The target is the DUF6318 domain-containing protein from Mumia flava.

Target sequence: MPAAAQEQTAEGAAAFVKYWYRLQAHAATTGDTSGLTRASLKNCDPCSLLVDRLNEIYAAGGYYESFPWRPQIVGAKPERKYFVVLTEVSTDSYKFRESSSEPVITVKPKTRHHLFRLRFGTNGWRMLLIANQTRPSA

Starting nanobody, numbered sequentially along its chain: EVQLVESGGGLVQPGGSLRLSCAASGGITSSTRLGWFRQAPGKEREFVAAIKLDGSSPAYADSVKGRFTISADNSKNTAYLQMNSLKPEDTAVYYCAKLPLIWADDWGQGTLVTVSS

In silico complex, binder last:
């Protein structure tokens, strides 16, 4: 975990989210989901679903050839119980395969918007919620 | 050019059932993964369930496990969400989406589900 992500600040929250995207890319391209699990709270349901899906893909002989998701932090602010981080993610074209018996799929470039909730504990930041953002900040 | 059209929303009593449909077109294959998300007023869109159009690899959010069942009809490029034992907290606009993993790439317009007496 980067040193900048160790502070309970908006900057630290933003750094943790960038790190979390790197953990996702590592998991997608290698099948090693242990970093995502360690960085997530047990009650982060969508985190568990992401980990489970990636584990399922790899168990079936699938993989991601690359995972070129480049996040930009749009905002990071405290809320009463946690921090909220908003991102805009640009992705280049990439290829993946769901299993050894499925075709390779090419994904076109896309821009996505995400929302994260995270909490700072004795061992640093942990992901509480990952979600699609339905409305960009005005 | 992916197009996703949801249908099947409506008003239902607590404990009741609804079945949502998502018809997909435009660059859809049997390996395409479709998912359902829902958004209640003032909340973010939350993942509900997803499946590949060939009927494999269903996944569910913990909040709906045991009550909701996702299925697919590859011949119609359609995913279905059977919602049983509905609760007031299930009230939301339900969106179909094409997924990488649990993230959405393309969205439908949404269909409103209201669970109320």
């Amino acid at each position: 975990m980067p040193a900048a992500a160790q502070e309970q600040t908006a900057e630290g929250a933003a750094a943790f989210v960038k790190y979390w995207y790197r953990l996702q890319a590592h998991a997608a391209t290698t099948g090693d989901t242990s970093g995502l699990t360690r960085a997530s709270l047990k009650n982060c349901d969508p985190c568990s679903l992401l980990v489970d899906r990636l584990n399922e893909i790899y168990a079936a002989g699938g993989y991601y050839e690359s995972f070129p998701w480049r996040p930009q932090i749009v905002g990071a602010k405290p809320e009463r119980k946690y921090f909220v981080v908003l991102t805009e993610v640009s992705t280049d074209s990439y290829k993946f395969r769901e299993s050894s018996s499925e075709p390779v799929i090419t994904v076109k470039p896309k821009t996505r918007h995400h929302l994260f909730r995270l909490r700072f504990g004795t061992n640093g930041w942990r992901m509480l919620l990952i979600a699609n953002q339905t409305r960009p900040s005005a | 050019e992916v197009q996703l059209v949801e249908s099947g929303g409506g008003l239902v009593q607590p404990g009741g059932s609804l079945r949502l449909s998502c018809a997909a077109s435009g660059g859809i294959t049997s390996s395409t993964r479709l998912g359902w998300f829902r958004q209640a007023p003032g909340k973010e869109r939350e993942f509900v369930a997803a499946i590949k159009l060939d009927g494999s690899s269903p996944a569910y959010a913990d909040s709906v496990k045991g009550r909701f069942t996702i299925s697919a009809d590859n011949s119609k490029n359609t995913a279905y969400l059977q919602m049983n034992s509905l609760k007031p907290e299930d009230t939301a606009v339900y969106y179909c989406a094409k997924l990488p993993l649990i993230w959405a790439d393309d969205w439908g317009q949404g269909t409103l589900v209201t669970v109320s007496s």

All structures and binding outcomes described here were predicted by computer, and none was measured in an experiment.

The first variant swapped I to P at position 102, in the nanobody's CDR3, and predicted affinity fell sharply against the starting design, the initial reference. The isoleucine had packed against target L49, L50 and I130. The variant could not be placed reliably, but proline restricts the backbone and may have distorted the loop.

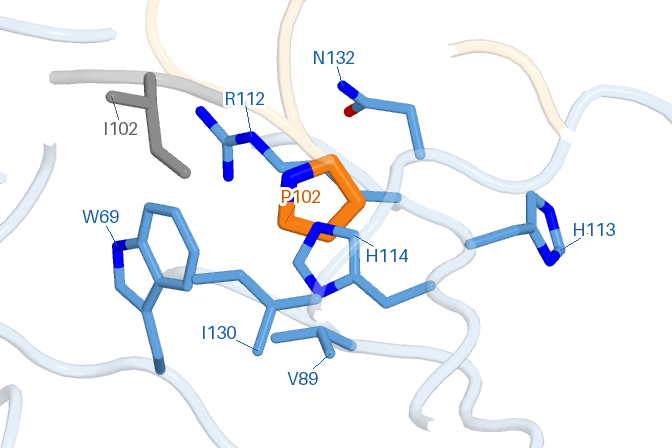
I to P at position 102, overlaid on the reference pose near target H114, I130 and N132, with the old side chain gray, the new one orange and target residues blue. Only one of the repeated predictions is pictured each time, with dashes for its possible hydrogen bonds; some don't hold up in repeat predictions, and the text doesn't count them.

Pairing R to Q at position 33 in CDR1 with L to W at position 53 in CDR2 lowered predicted affinity. Binder R33 had lain against target R53, a meeting of like charges, while binder L53 had no consistent partner. With no dependable model of the new complex, the loss could not be assigned to either swap.

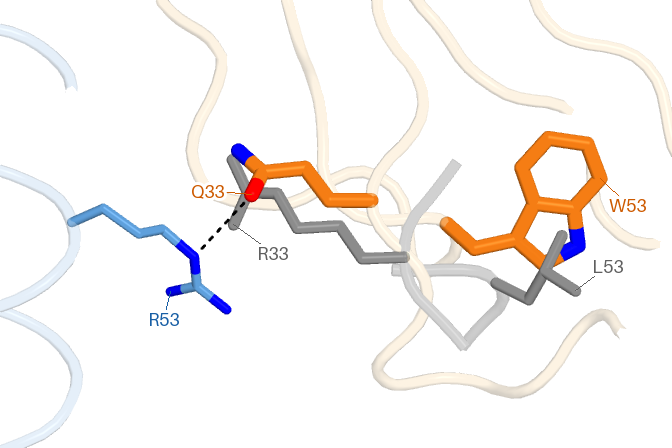
R to Q at position 33 and L to W at position 53, with target R53.

With W to K at position 103 in CDR3, predicted affinity fell steeply. The tryptophan had nestled among target W20, W69, H114, F116, I130 and A131 and hydrogen-bonded to Q24. The variant's placement was uncertain, but a slender, charged lysine was probably a poor substitute in this largely aromatic pocket.

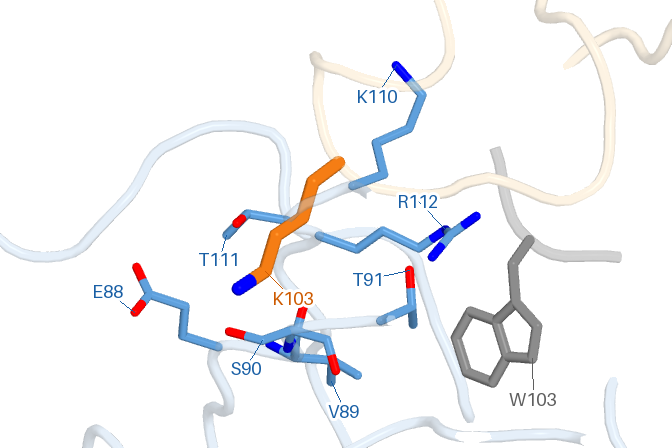
W to K at position 103, overlaid on the reference pose near target V89, K110 and R112.

L to K at position 101 and W to V at position 103, both in CDR3, together produced a large fall in predicted affinity. Binder L101 had rested on a hydrophobic patch of target L50, L54, Y64 and F67. No reliable complex emerged, and either adding charge there or shrinking the tryptophan could have been costly.

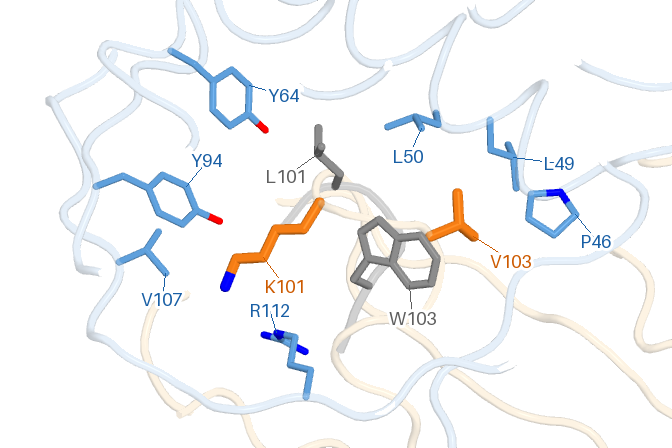
L to K at position 101 and W to V at position 103, with target L49, L50, Y64 and Y94.

Predicted affinity also fell with S to T at position 31 in CDR1. The serine had hydrogen-bonded to target E102. Threonine retains a hydroxyl, and the model was too uncertain to explain the loss.

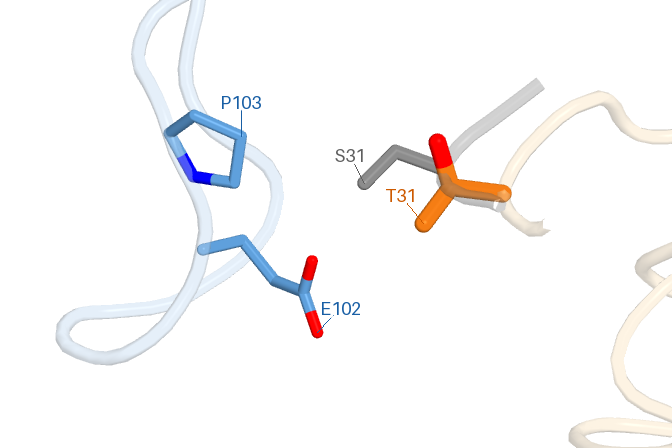
S to T at position 31, with target E102 and P103.

Another CDR3 variant combined L to Y at position 101 with A to V at position 104, and its predicted affinity dropped heavily. The leucine had occupied the hydrophobic patch, and the alanine's backbone had hydrogen-bonded to target N132. Either larger side chain might have crowded the loop, though no trustworthy pose was available to show it.

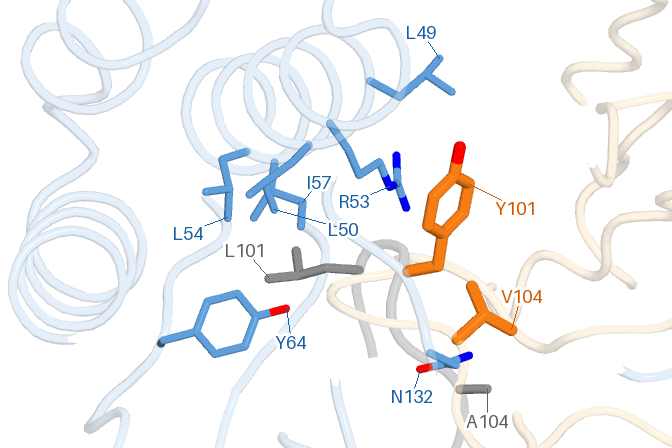
L to Y at position 101 and A to V at position 104, with target L50, L54, Y64 and N132.

When R to Q at position 33 was joined by P to I at position 100 in CDR3, predicted affinity rose sharply. The neutral glutamine still lay against target R53 but now hydrogen-bonded to it, replacing the like-charge pairing. Where the proline had touched target W69, the isoleucine packed on Y64 and V107. Binder S57 and I102 gained backbone hydrogen bonds to target R53 and N132, respectively, while binder S31 lost its bond to E102. Relieved repulsion and better hydrophobic packing were both plausible causes. This variant became the reference, carrying both swaps forward.

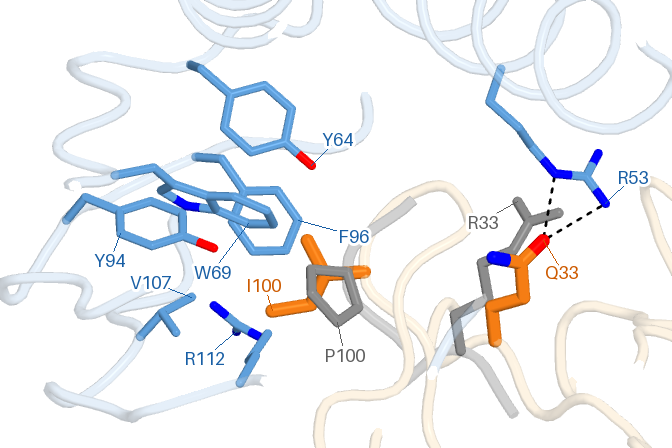
R to Q at position 33 and P to I at position 100, with target R53, Y64, W69 and V107.

On this new reference, I to P at position 102 caused a steep fall in predicted affinity. Proline kept contact with target L49 and L50 but lost P46, I130 and the backbone hydrogen bond to N132. Neighboring binder W103 also stopped packing on target Q24. The ring's constraint on the backbone may have unsettled this stretch of CDR3.

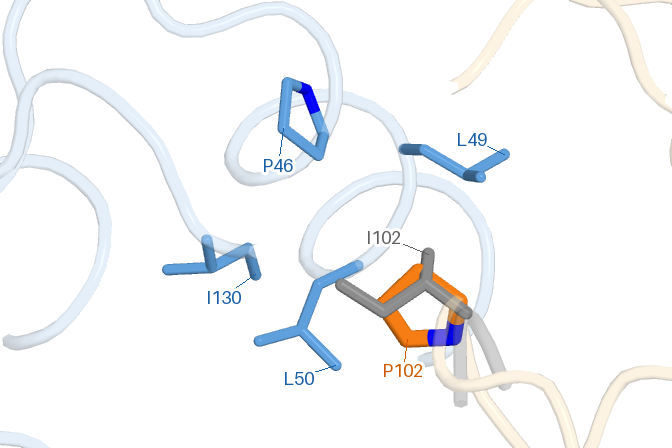
I to P at position 102, with target P46, L49, L50 and I130.

A variant with S to N at position 30 in CDR1 and W to K at position 103 fell far below the reference in predicted affinity. Binder S30 had only grazed target E102, and the asparagine found no regular partner. The lysine preserved the hydrogen bond to target Q24 and touched W69 and H114, but lost W20, F116 and I130. It was the likelier cause, having been damaging alone earlier.

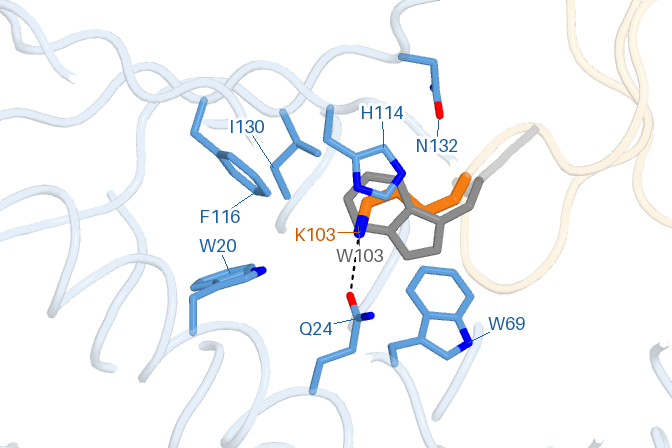
W to K at position 103, with target W20, Q24, W69, H114 and I130.

Swapping I to V at position 102 left predicted affinity essentially unchanged, and the reference stayed. Valine packed on target L49 and L50 while giving up P46, I130 and the bond to N132. Proline had lost the same contacts, so these could not explain its penalty, which more likely came from its backbone geometry.

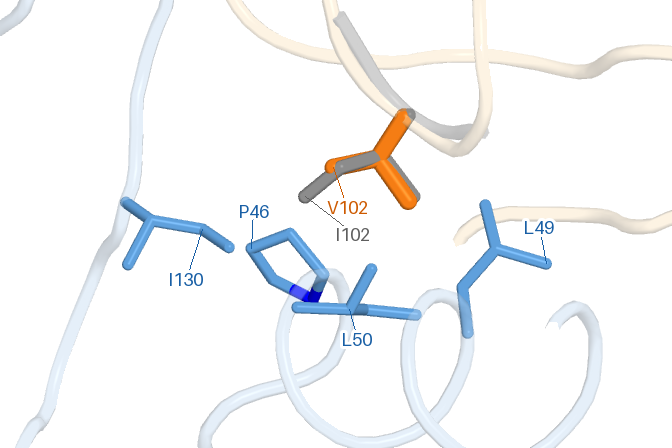
I to V at position 102, with target P46, L49, L50 and I130.

Predicted affinity held about level with D to R at position 105 in CDR3, and the swap was not kept. The aspartate had formed a salt bridge with target R112 and met K110 through packing and a backbone hydrogen bond. Arginine lost the bridge but still packed on K110 and hydrogen-bonded to the backbone of target K108, which perhaps offset the charge reversal.

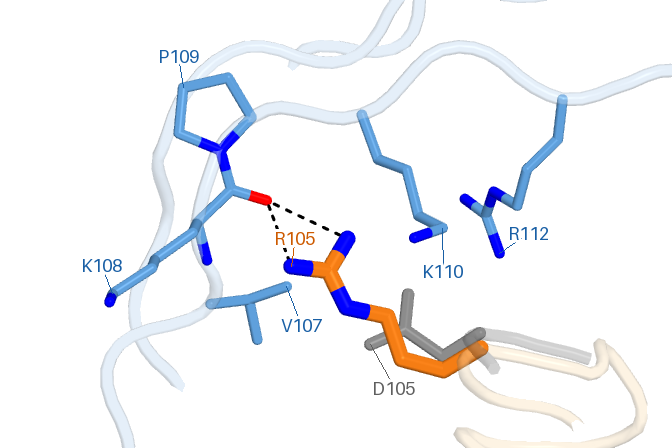
D to R at position 105, with target K108, K110 and R112.

I to F at position 102 made little difference to predicted affinity, so isoleucine remained. The ring lay against target L49 and R53 in place of the isoleucine's wider contacts. Binder Q33 and S57 lost their hydrogen bonds to R53, while binder W103 gained packing on target L50 and A131. The position seemed to accept hydrophobic side chains of quite different sizes.

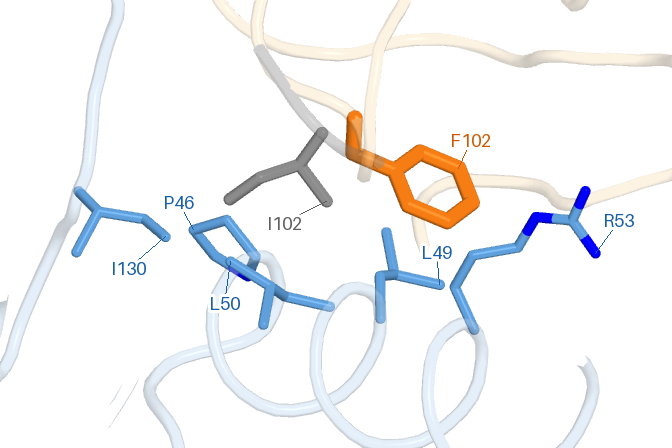
I to F at position 102, with target L49, L50, R53 and I130.

S to T at position 30, together with I to P at position 100, sent predicted affinity sharply down. The threonine had no lasting target contact. The restored proline merely brushed target Y64, Y94 and R112, whereas isoleucine had packed on Y64 and V107, and binder I102 lost its bond to N132. Since binder Q33 was still present, this suggested that I100 had mattered to the earlier gain, although the swap at 30 prevented a clean test.

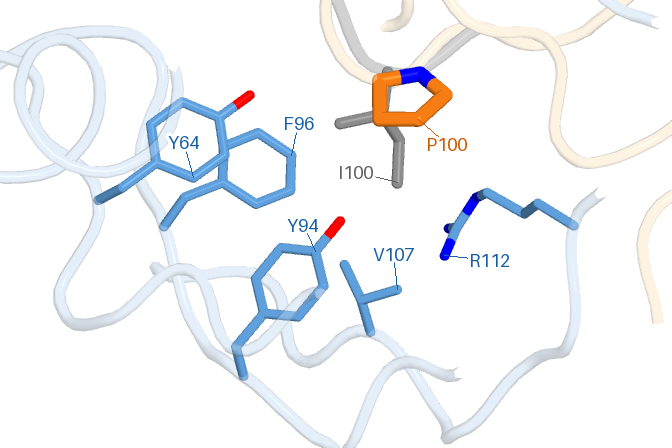
I to P at position 100, with target Y64, Y94, V107 and R112.

A large fall in predicted affinity followed W to Q at position 103. Glutamine maintained the hydrogen bond to target Q24 and contact with W69, but no longer packed on W20, H114, F116 or I130. Like lysine, it supplied the polar bond without filling the pocket, suggesting that tryptophan's value lay mainly in its broad ring.

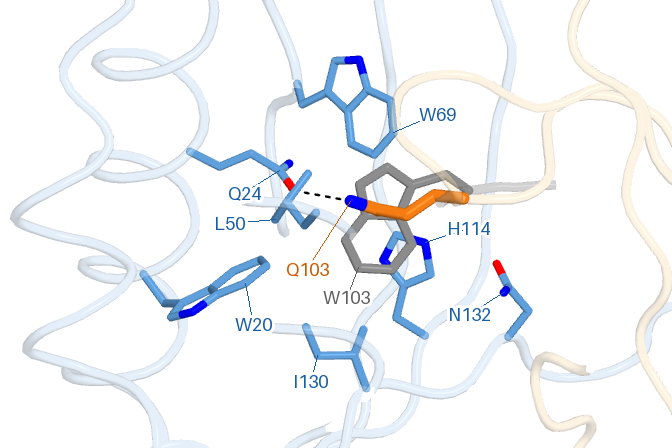
W to Q at position 103, with target W20, Q24, W69, H114 and I130.

With D to G at position 105, predicted affinity fell. Glycine made only glancing contact with target K110 and R112, losing both the salt bridge and the hold on K110. Arginine had lacked the bridge without penalty, so the lost K110 contact or glycine's flexibility may have made the difference.

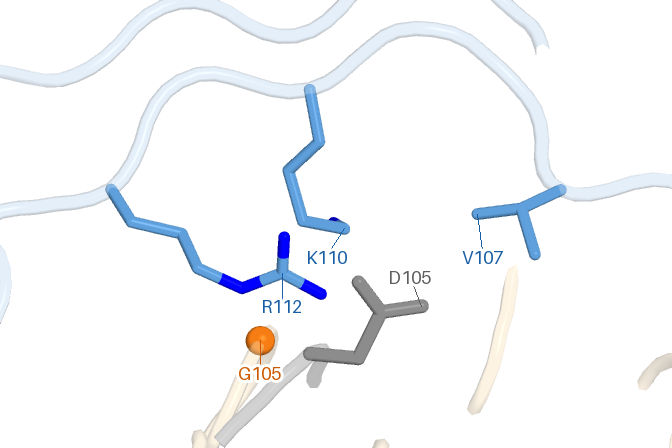
D to G at position 105, with target V107, K110 and R112.

The swap of D to E at position 105 raised predicted affinity substantially. Glutamate retained the backbone hydrogen bond to target K110 and the salt bridge with R112, and now formed a salt bridge with K110 too. Its extra methylene probably let the carboxylate reach both basic side chains. This variant became the reference.

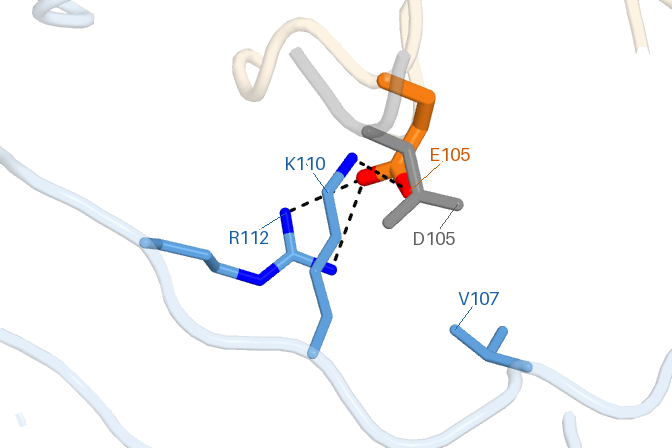
D to E at position 105, with target V107, K110 and R112.

Combining L to Y at position 101 with W to T at position 103 made predicted affinity plunge. The leucine had covered target L50, L54, Y64 and F67, and the tryptophan had filled the pocket beside W20 and W69. The variant had no reliable pose. Losing the tryptophan could have sufficed, leaving the tyrosine's own effect unknown.

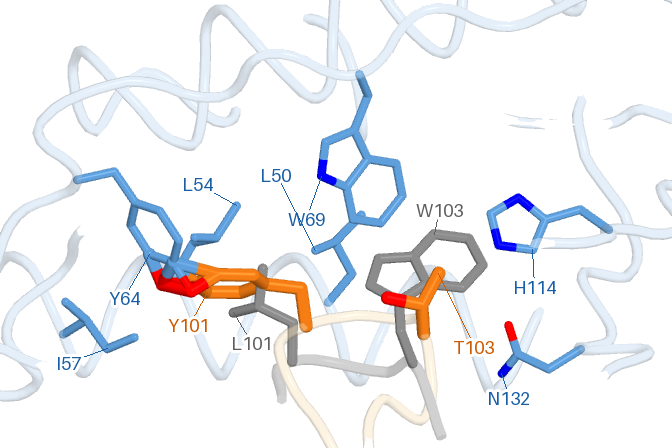
L to Y at position 101 and W to T at position 103, with target L50, Y64, W69 and H114.

The best design overall carried R to Q at position 33, P to I at position 100 and D to E at position 105. Its predicted affinity was far above that of the start, and its interface was modelled with confidence.

Best design: EVQLVESGGGLVQPGGSLRLSCAASGGITSSTQLGWFRQAPGKEREFVAAIKLDGSSPAYADSVKGRFTISADNSKNTAYLQMNSLKPEDTAVYYCAKLILIWAEDWGQGTLVTVSS

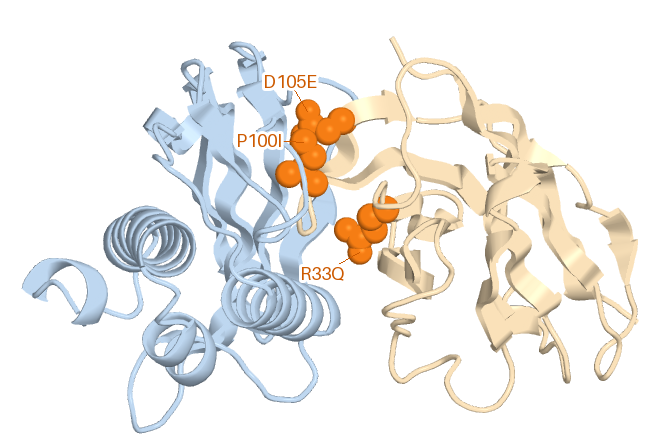
The whole final complex, with the target pale blue, the binder pale orange and side chains that differ from the start as orange spheres.

The predictions favored a binder whose CDR3 carried the interface, with tryptophan at 103 filling the pocket of target W20, Q24, W69, H114 and I130. Leucine at 101 suited the patch of target L50, L54, Y64 and F67, although it was never changed alone. Position 102 needed a hydrophobic side chain near target L49, with isoleucine, valine and phenylalanine faring alike. At 105, the preference was for glutamate, long enough to pair with target K110 and R112. Isoleucine at 100, which lay on target F96 in the best design, and neutral glutamine at 33, facing target R53, were favored as a pair. The models argued against smaller or charged replacements for binder W103, proline at 102 and probably at 100, glycine at 105 and, on the starting design, threonine at 31.